Biochemist: The target is a bacterial SCP orthologue domain-containing protein from Actinomycetota, and the design is a 71-residue minibinder.

Target: MPARLRVQPPAEVAAARARIAEATAAGTTPERADLRLLVKHYLAVLETRAPGRSVEVRVPPFAAVQVIEGVRHTRGTPPAVIETDAATWIALATGELDWTAATDAGRVVASGERTDLTPYLPLD

Starting design: EDEDEKELKELYKLASSSLSGESFSAIYYIEDDGITFTFYRDGTLEISAPKDNPKKKEVYNDMKEYLKQYI

Computed backbone of the complex, before any changes:
């Protein structure tokens, strides 16, 4: 059985967000472990809020999840894919970046139907 | 040696049909910390890494876990 992502303790999420904010203000690169924790955390939050298998959200290399109810059109493969990097995903999840702004800037690759995450964002 | 790279290549062979489906054409790239992963639709994975990247082990471990989600 494949493991599902787990929502992280609020204190750990808050600490990782604070460290990333400090790195950004100082012009330094955020810690990889903080990016991994937040990516996995917010994907788990989305999966909990919108369970389903119609859309796959990919944030390589850290994680991917299938979310959102819909008609299953193919066995084992979702009909739609969203892909973005860790920084963009975290910014969307925290509300620092709008979905439309991210797509307009080419920071999100979306393929297929029902790839607008606006109704679910932010995930805080 | 290249045990981590060998494992990554084996993992991609198992994951390739799921990962290469709707969003792959012939080639798909992931770049992480200066390490480039090139995924070919035929199940081949090429890896280009600097010799002395201090984060290489962590990068390879993250990619192994990512590919396992598709198996």
């Amino acid at each position: 059985m494949p493991a599902r992502l787990r929502v992280q303790p609020p204190a750990e999420v808050a600490a990782a967000r604070a460290r990333i904010a400090e790195a950004t203000a100082a012009g330094t690169t955020p810690e990889r472990a903080d990016l991994r924790l937040l990516v996995k955390h917010y994907l788990a939050v989305l999966e909990t809020r919108a369970p389903g298998r119609s859309v796959e959200v990919r944030v390589p290399p850290f994680a991917a999840v299938q979310v959102i109810e819909g008609v299953r059109h193919t066995r084992g493969t979702p009909p739609a894919v969203i892909e973005t990097d860790a920084a963009t995903w975290i910014a969307l999840a925290t509300g620092e970046l709008d979905w439309t702004a991210a797509t307009d800037a080419g920071r999100v690759v979306a393929s297929g139907e029902r790839t607008d995450l606006t109704p679910y964002l932010p995930l805080d | 040696e290249d045990e981590d790279e060998k494992e990554l290549k084996e993992l991609y062979k198992l994951a390739s049909s799921s990962l290469s489906g709707e969003s792959f054409s012939a080639i798909y790239y992931i770049e992480d910390d200066g390490i480039t992963f090139t995924f070919y639709r035929d199940g081949t994975l090429e890896i280009s890494a600097p010799k002395d990247n201090p984060k290489k082990k962590e990068v390879y471990n993250d990619m192994k876990e990512y590919l396992k989600q598709y198996i």

How does it sit?

Structural biologist: All structures and outcomes here come from computation, not experiment. The binder's first strand sets Tyr28 against target Glu83, Ile30 against target Pro60, and Asp32 against target Arg32 and Pro61. From its third helix, Glu58 and Asp62 meet target Arg32 and Arg36, Met63 and Tyr66 rest on the target's proline loop, Gln69 reaches target Ala63 and Ala64, and Tyr70 hydrogen-bonds to target Glu56 and Arg58.

Biochemist: Binder Lys55, in the third helix, has no steady target contact. Is Lys55Leu worth it?

Structural biologist: Probably not; binding is predicted to fall sharply. The mutant has no reliable docked position, which the contacts don't explain.

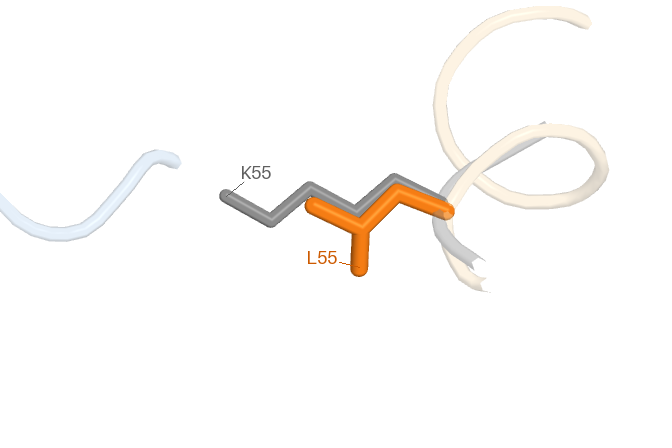
Lys55Leu on the earlier pose, with no target residue nearby; close-ups show old side chains in gray, new ones in orange and target residues in blue. In every panel, a dashed line is a polar contact in that particular model; only those that persist from model to model count as bonds in the text.

Biochemist: Binder Asp2 is in a loop, also without steady contact. Which way does binding move with Asp2Ser?

Structural biologist: Nowhere; the prediction stays about flat. Serine makes no lasting contact either, and we keep the starting design.

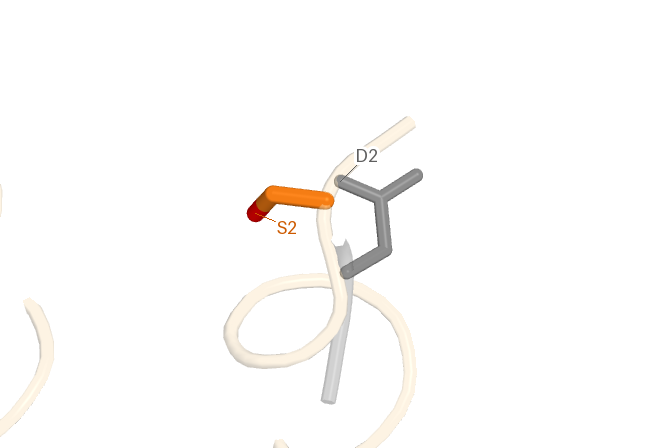
Asp2Ser, with no target residue close enough to draw.

Biochemist: Binder Tyr28 packs and hydrogen-bonds with target Glu83, while binder Val59 grazes target Arg32. Is Tyr28Met/Val59Phe stronger or weaker?

Structural biologist: Weaker, by prediction. Met28 moves to target Pro60 and Phe59 lies against target Arg32 and Pro61, while binder Ile30 and Asp32 lose their proline contacts. The newcomers may crowd out existing packing, and the tyrosine's hydrogen bond is gone.

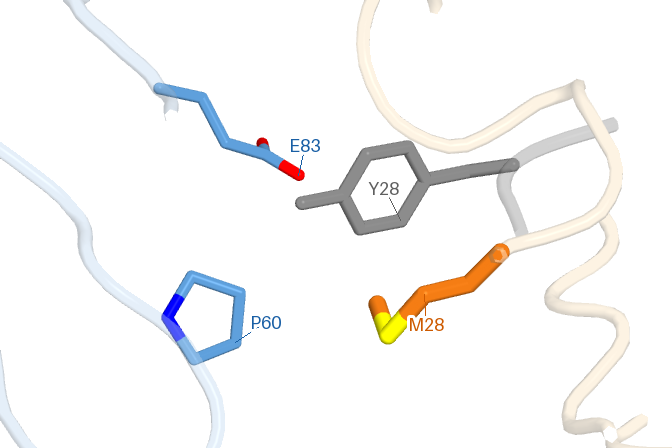
Tyr28Met with target Pro60 and Glu83, the old binder laid onto the new pose.

Biochemist: What about Leu19Ile/Tyr28Ile/Tyr66Lys? Binder Leu19 brushes target Arg58, Tyr28 holds target Glu83, and Tyr66 covers target Pro60, Pro61 and Ala63. Worth making?

Structural biologist: Probably not; a large loss of binding is expected, with no convincing placement. Removing both aromatic rings may be the trouble, but the edits can't be separated.

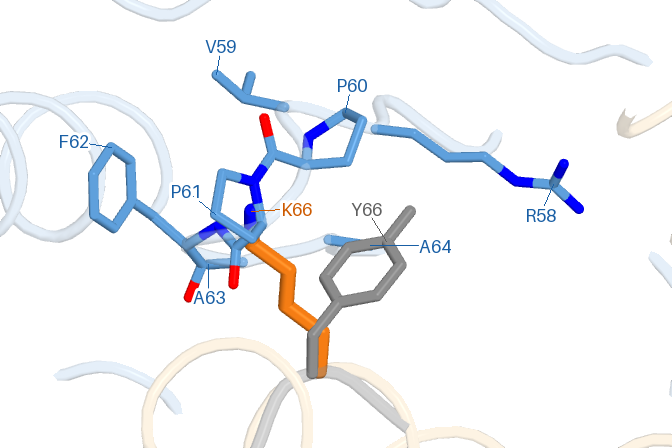
Tyr66Lys on the earlier pose, with target Arg58 through Ala64.

Biochemist: Binder Ser18, in a loop, just reaches target Arg58; binder Ser20 and Glu46 have no steady contact. Where does Ser18Lys/Ser20Phe/Glu46Lys take binding?

Structural biologist: Upward in the prediction, making this the running best. Lys18 skims target Arg58, Gly76 and Thr77, and the other two still make no stable contact. That hardly explains the gain, and no single edit can claim it.

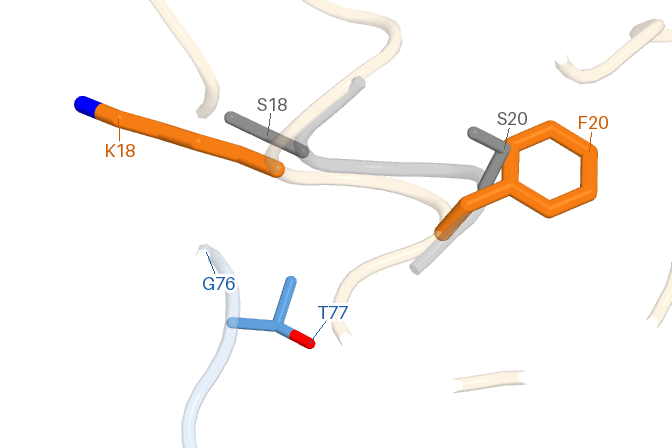
Ser18Lys and Ser20Phe, with target Gly76 and Thr77.

Biochemist: Binder Gly21, in the second helix, grazes target Thr77. Tyr70 packs and hydrogen-bonds with target Glu56 and Arg58. Stronger or weaker for Gly21Ala/Tyr70Arg?

Structural biologist: Weaker than the running best, as modelled. Ala21 meets target Val81, Arg70 forms a salt bridge with target Glu56, and binder Ser23 bonds to target Ser111. But position 70 loses its packing, and binder Gln69 leaves target Ala63. A charge pair may be poor compensation for a ring, though Ala21 could contribute.

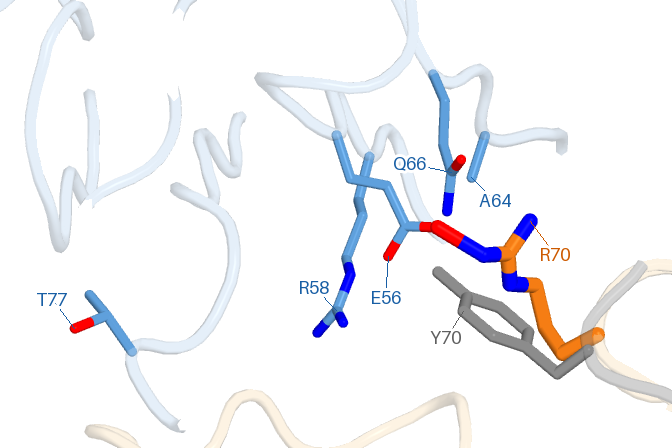
Tyr70Arg, with target Glu56, Arg58, Ala64, Gln66 and Thr77.

Biochemist: Is Gly21Lys/Tyr28Lys/Tyr66Leu worthwhile? Those binder positions touch target Thr77 lightly, Glu83 and the proline loop, respectively.

Structural biologist: Probably not; predicted binding drops steeply. The binder shifts, bringing its Phe24 onto target Val81. Leu66 keeps the tyrosine's partners, but neither lysine finds one. Losing the hold on target Glu83 is one possible cause.

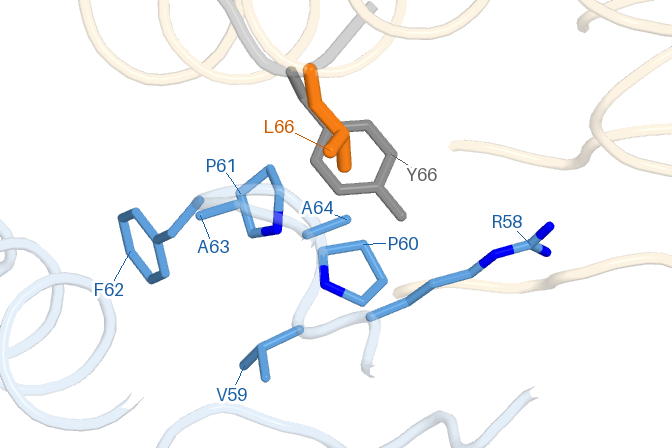
Tyr66Leu, with target Arg58 through Ala64.

Biochemist: Binder Lys18 skims target Arg58, Gly76 and Thr77. Which direction with Lys18Ile?

Structural biologist: Downward, the prediction says, even though binder Asp33 and Val59 pick up target Arg32. Ile18 only brushes target Arg58. Lysine's long, flexible chain may suit this loop better than a branched hydrophobic one.

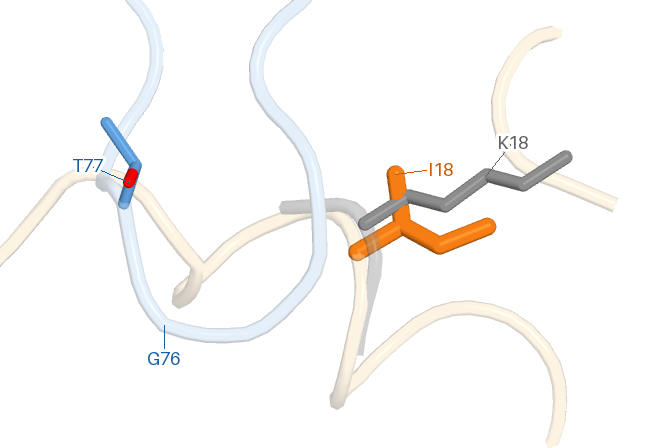
Lys18Ile, with target Gly76 and Thr77.

Biochemist: Binder Glu58 lies against target Arg32 and forms a salt bridge with target Arg36. Is Glu58Asn stronger or weaker?

Structural biologist: It is predicted to be weaker. The shorter, neutral asparagine loses the bridge and scarcely reaches target Arg32. Binder Asp33 pairs with that arginine, apparently without making up the loss.

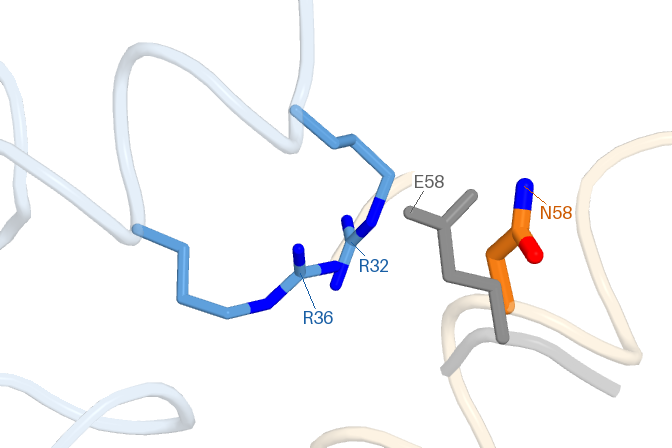
Glu58Asn, with target Arg32 and Arg36.

Biochemist: Binder Leu19 now has a backbone hydrogen bond to target Arg58, and Glu22 grazes target His73, Arg75 and Thr77. Binder Asp62 bridges target Arg32 and Arg36 and packs against target Pro61 and Phe62. Is Leu19Asp/Glu22Tyr/Asp62Ile worth it?

Structural biologist: Probably not; much weaker binding is expected, and the docking becomes uncertain. Isoleucine cannot pair with the arginines, a plausible cause, though the other edits may share the blame.

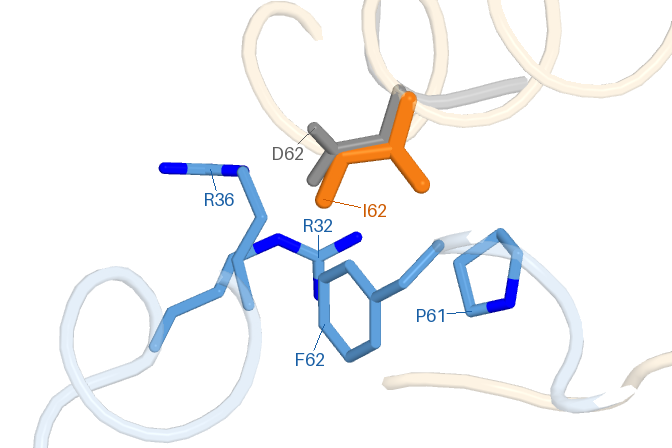
Asp62Ile on the earlier pose, with target Arg32, Arg36, Pro61 and Phe62.

Biochemist: Which way for Leu19Lys/Asp32Tyr? Besides that backbone bond from Leu19, it involves binder Asp32, which pairs with target Arg32 and rests on target Pro61.

Structural biologist: Far downward in the prediction. Lys19 loses the bond and only brushes target Gln66. Tyr32 packs against target Pro61 and Phe62 but gives up the salt bridge. Both edits add net positive charge near target arginines, which may hurt.

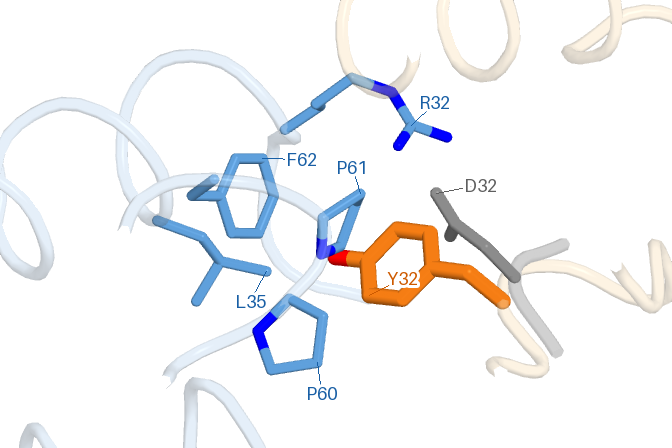
Asp32Tyr, with target Arg32, Leu35, Pro60, Pro61 and Phe62.

Biochemist: Tyr70Phe removes the hydroxyl from the binder ring that packs and hydrogen-bonds with target Glu56 and Arg58. Stronger or weaker?

Structural biologist: Stronger, as computed, so it joins the running best. Phe70 settles against target Arg58 and Ala64. Binder Lys18 gains a backbone bond to target Arg58, while binder Asp62 comes off target Pro61. The ring seems to matter more than the hydroxyl, whose bonds may not repay the cost of shedding water.

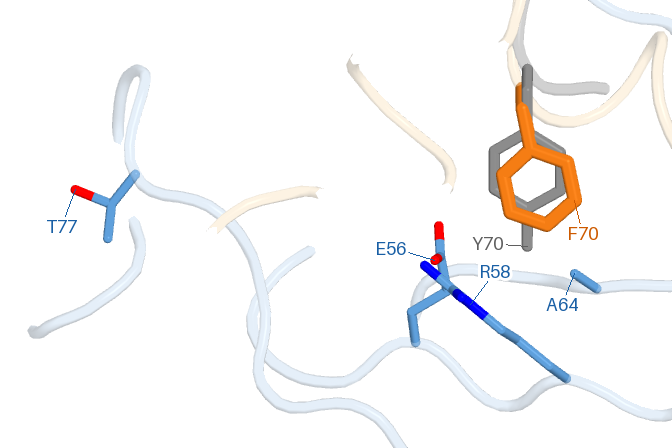
Tyr70Phe, with target Glu56, Arg58, Ala64 and Thr77.

Biochemist: Binder Leu19 still bonds through its backbone to target Arg58, and Lys55 has no steady contact. Is Leu19Ser/Lys55Leu worth making?

Structural biologist: Probably, yes. A gain in binding is predicted, and both edits enter the running best. Ser19 keeps the backbone bond, hydrogen-bonds to target Glu56 and nestles against target Pro79. Binder Ser23 now bonds to target Arg58 and Phe70 reaches target Glu56, though binder Lys18 loses its backbone bond and Glu22 leaves target Pro78. The small hydroxyl side chain looks the likelier cause, since Leu55 makes no contact and fared badly alone in the starting design, but no mutant isolates it.

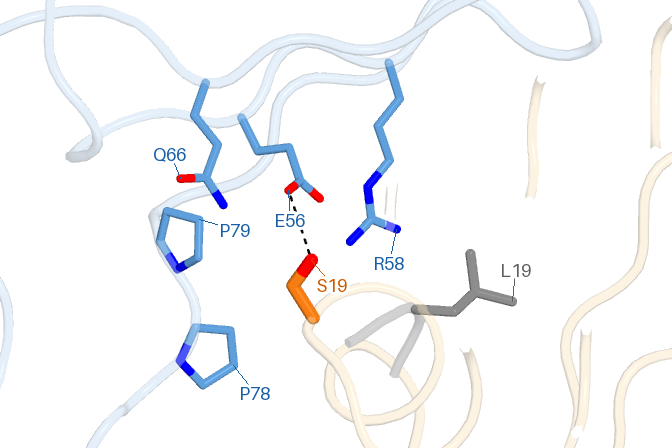
Leu19Ser with target Glu56, Arg58, Gln66, Pro78 and Pro79, the old binder laid onto the new pose.

Biochemist: In the binder's second helix, Phe20 grazes target Arg58 and Ser23 hydrogen-bonds to it. Where does binding go with Phe20Pro/Ser23Gly?

Structural biologist: Sharply downward, by prediction. Neither new residue holds the target, and binder Ser19 loses both hydrogen bonds. Proline and glycine can each unsettle a helix, which may displace that serine.

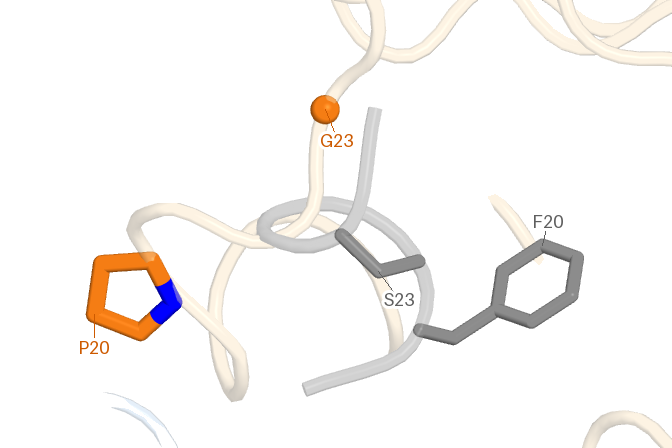
Ser23Gly and Phe20Pro, the old binder laid onto the new pose, with no target residue close enough to draw.

Biochemist: Phe20Met/Phe70Val alters that light touch on target Arg58 and the binder ring lying across target Glu56, Arg58 and Ala64. Stronger or weaker?

Structural biologist: Much weaker, as modelled. Met20 has no steady contact, and Val70 reaches only target Arg58. Binder Ser19 again loses its hydrogen bonds, although binder Glu58 gains a bridge to target Arg32. Valine may be too small here, but the Phe20 change could also matter.

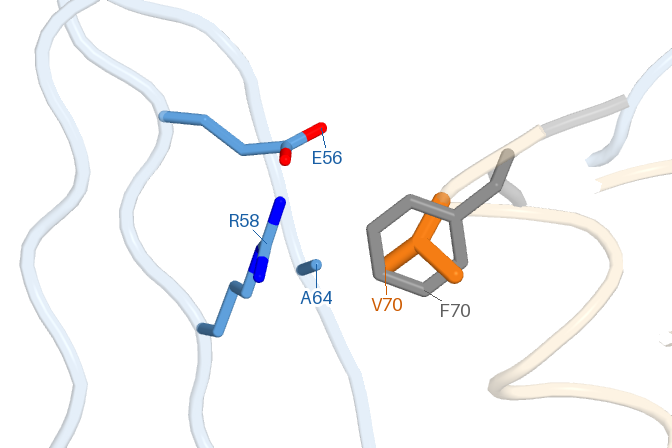
Phe70Val, with target Glu56, Arg58 and Ala64.

Biochemist: Binder Ile30 rests on target Pro60, and Phe70 on target Glu56, Arg58 and Ala64. Is Ile30Leu/Phe70Arg worth it?

Structural biologist: Probably not; predicted binding falls a long way, with no dependable pose. Arginine may be unwelcome beside target Arg58, in keeping with the earlier Arg70 mutant, but neither tests it alone.

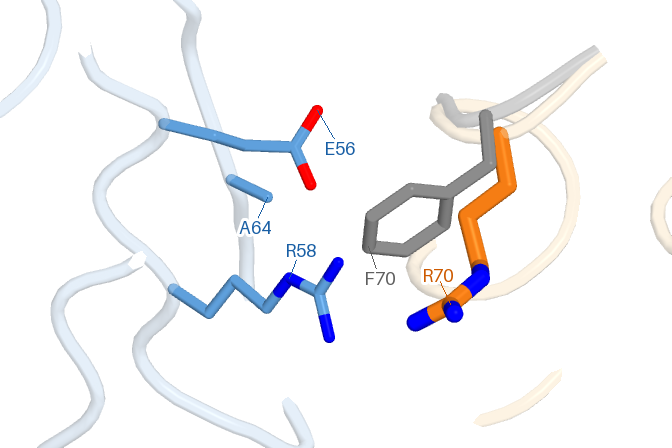
Phe70Arg on the earlier pose, with target Glu56, Arg58 and Ala64.

Biochemist: Binder Tyr66 covers target Pro60, Pro61 and Ala63. Which direction with Tyr66Leu by itself?

Structural biologist: Steeply downward in the prediction, and the binder no longer docks convincingly. Aromatic rings stack well on prolines, and leucine probably cannot replace that broad face, even though it reached the same residues in an earlier mutant.

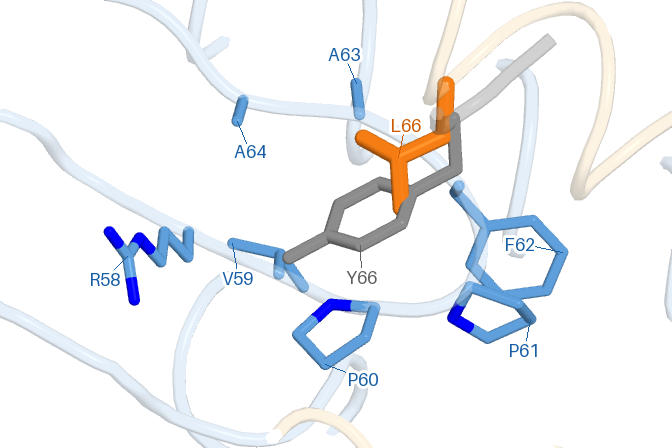
Tyr66Leu, with target Arg58 through Ala64.

Biochemist: Which design comes out on top?

Structural biologist: The one carrying Ser18Lys/Leu19Ser/Ser20Phe/Glu46Lys/Lys55Leu/Tyr70Phe. It is predicted to bind far better than the start, with a confidently modelled interface.

Final design: EDEDEKELKELYKLASSKSFGESFSAIYYIEDDGITFTFYRDGTLKISAPKDNPLKKEVYNDMKEYLKQFI

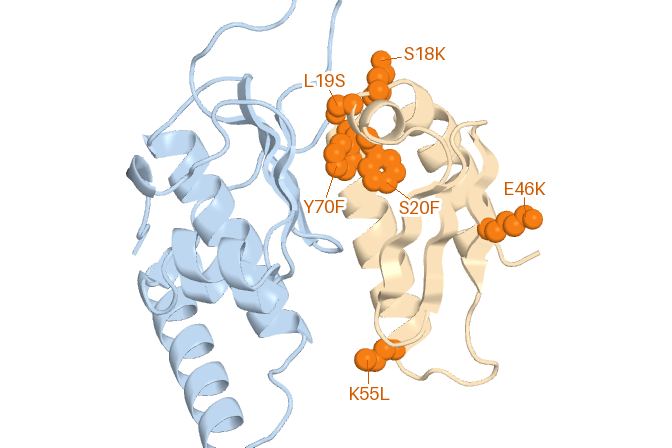
The final complex, target pale blue and binder pale orange, with side chains that differ from the start as orange spheres.

Biochemist: So what does this target want from a binder?

Structural biologist: The predictions favor acidic side chains at binder positions 32, 58 and 62, facing target Arg32 and Arg36. They favor tyrosine at 66 over the proline loop, supported by Ile30, and phenylalanine at 70 across target Glu56, Arg58 and Ala64. Small hydrogen-bonding serines at 19 and 23 suit target Glu56 and Arg58, with lysine preferred to isoleucine at 18. Binder Tyr28 holds target Glu83, and Gln69 bonds to the backbone of target Ala64.

They argue against neutralizing those acids, trading the interface rings for aliphatic or positive side chains, and putting proline and glycine together into the second helix. The evidence is firmest at binder positions 18, 58, 66 and 70, where single edits isolate the effect.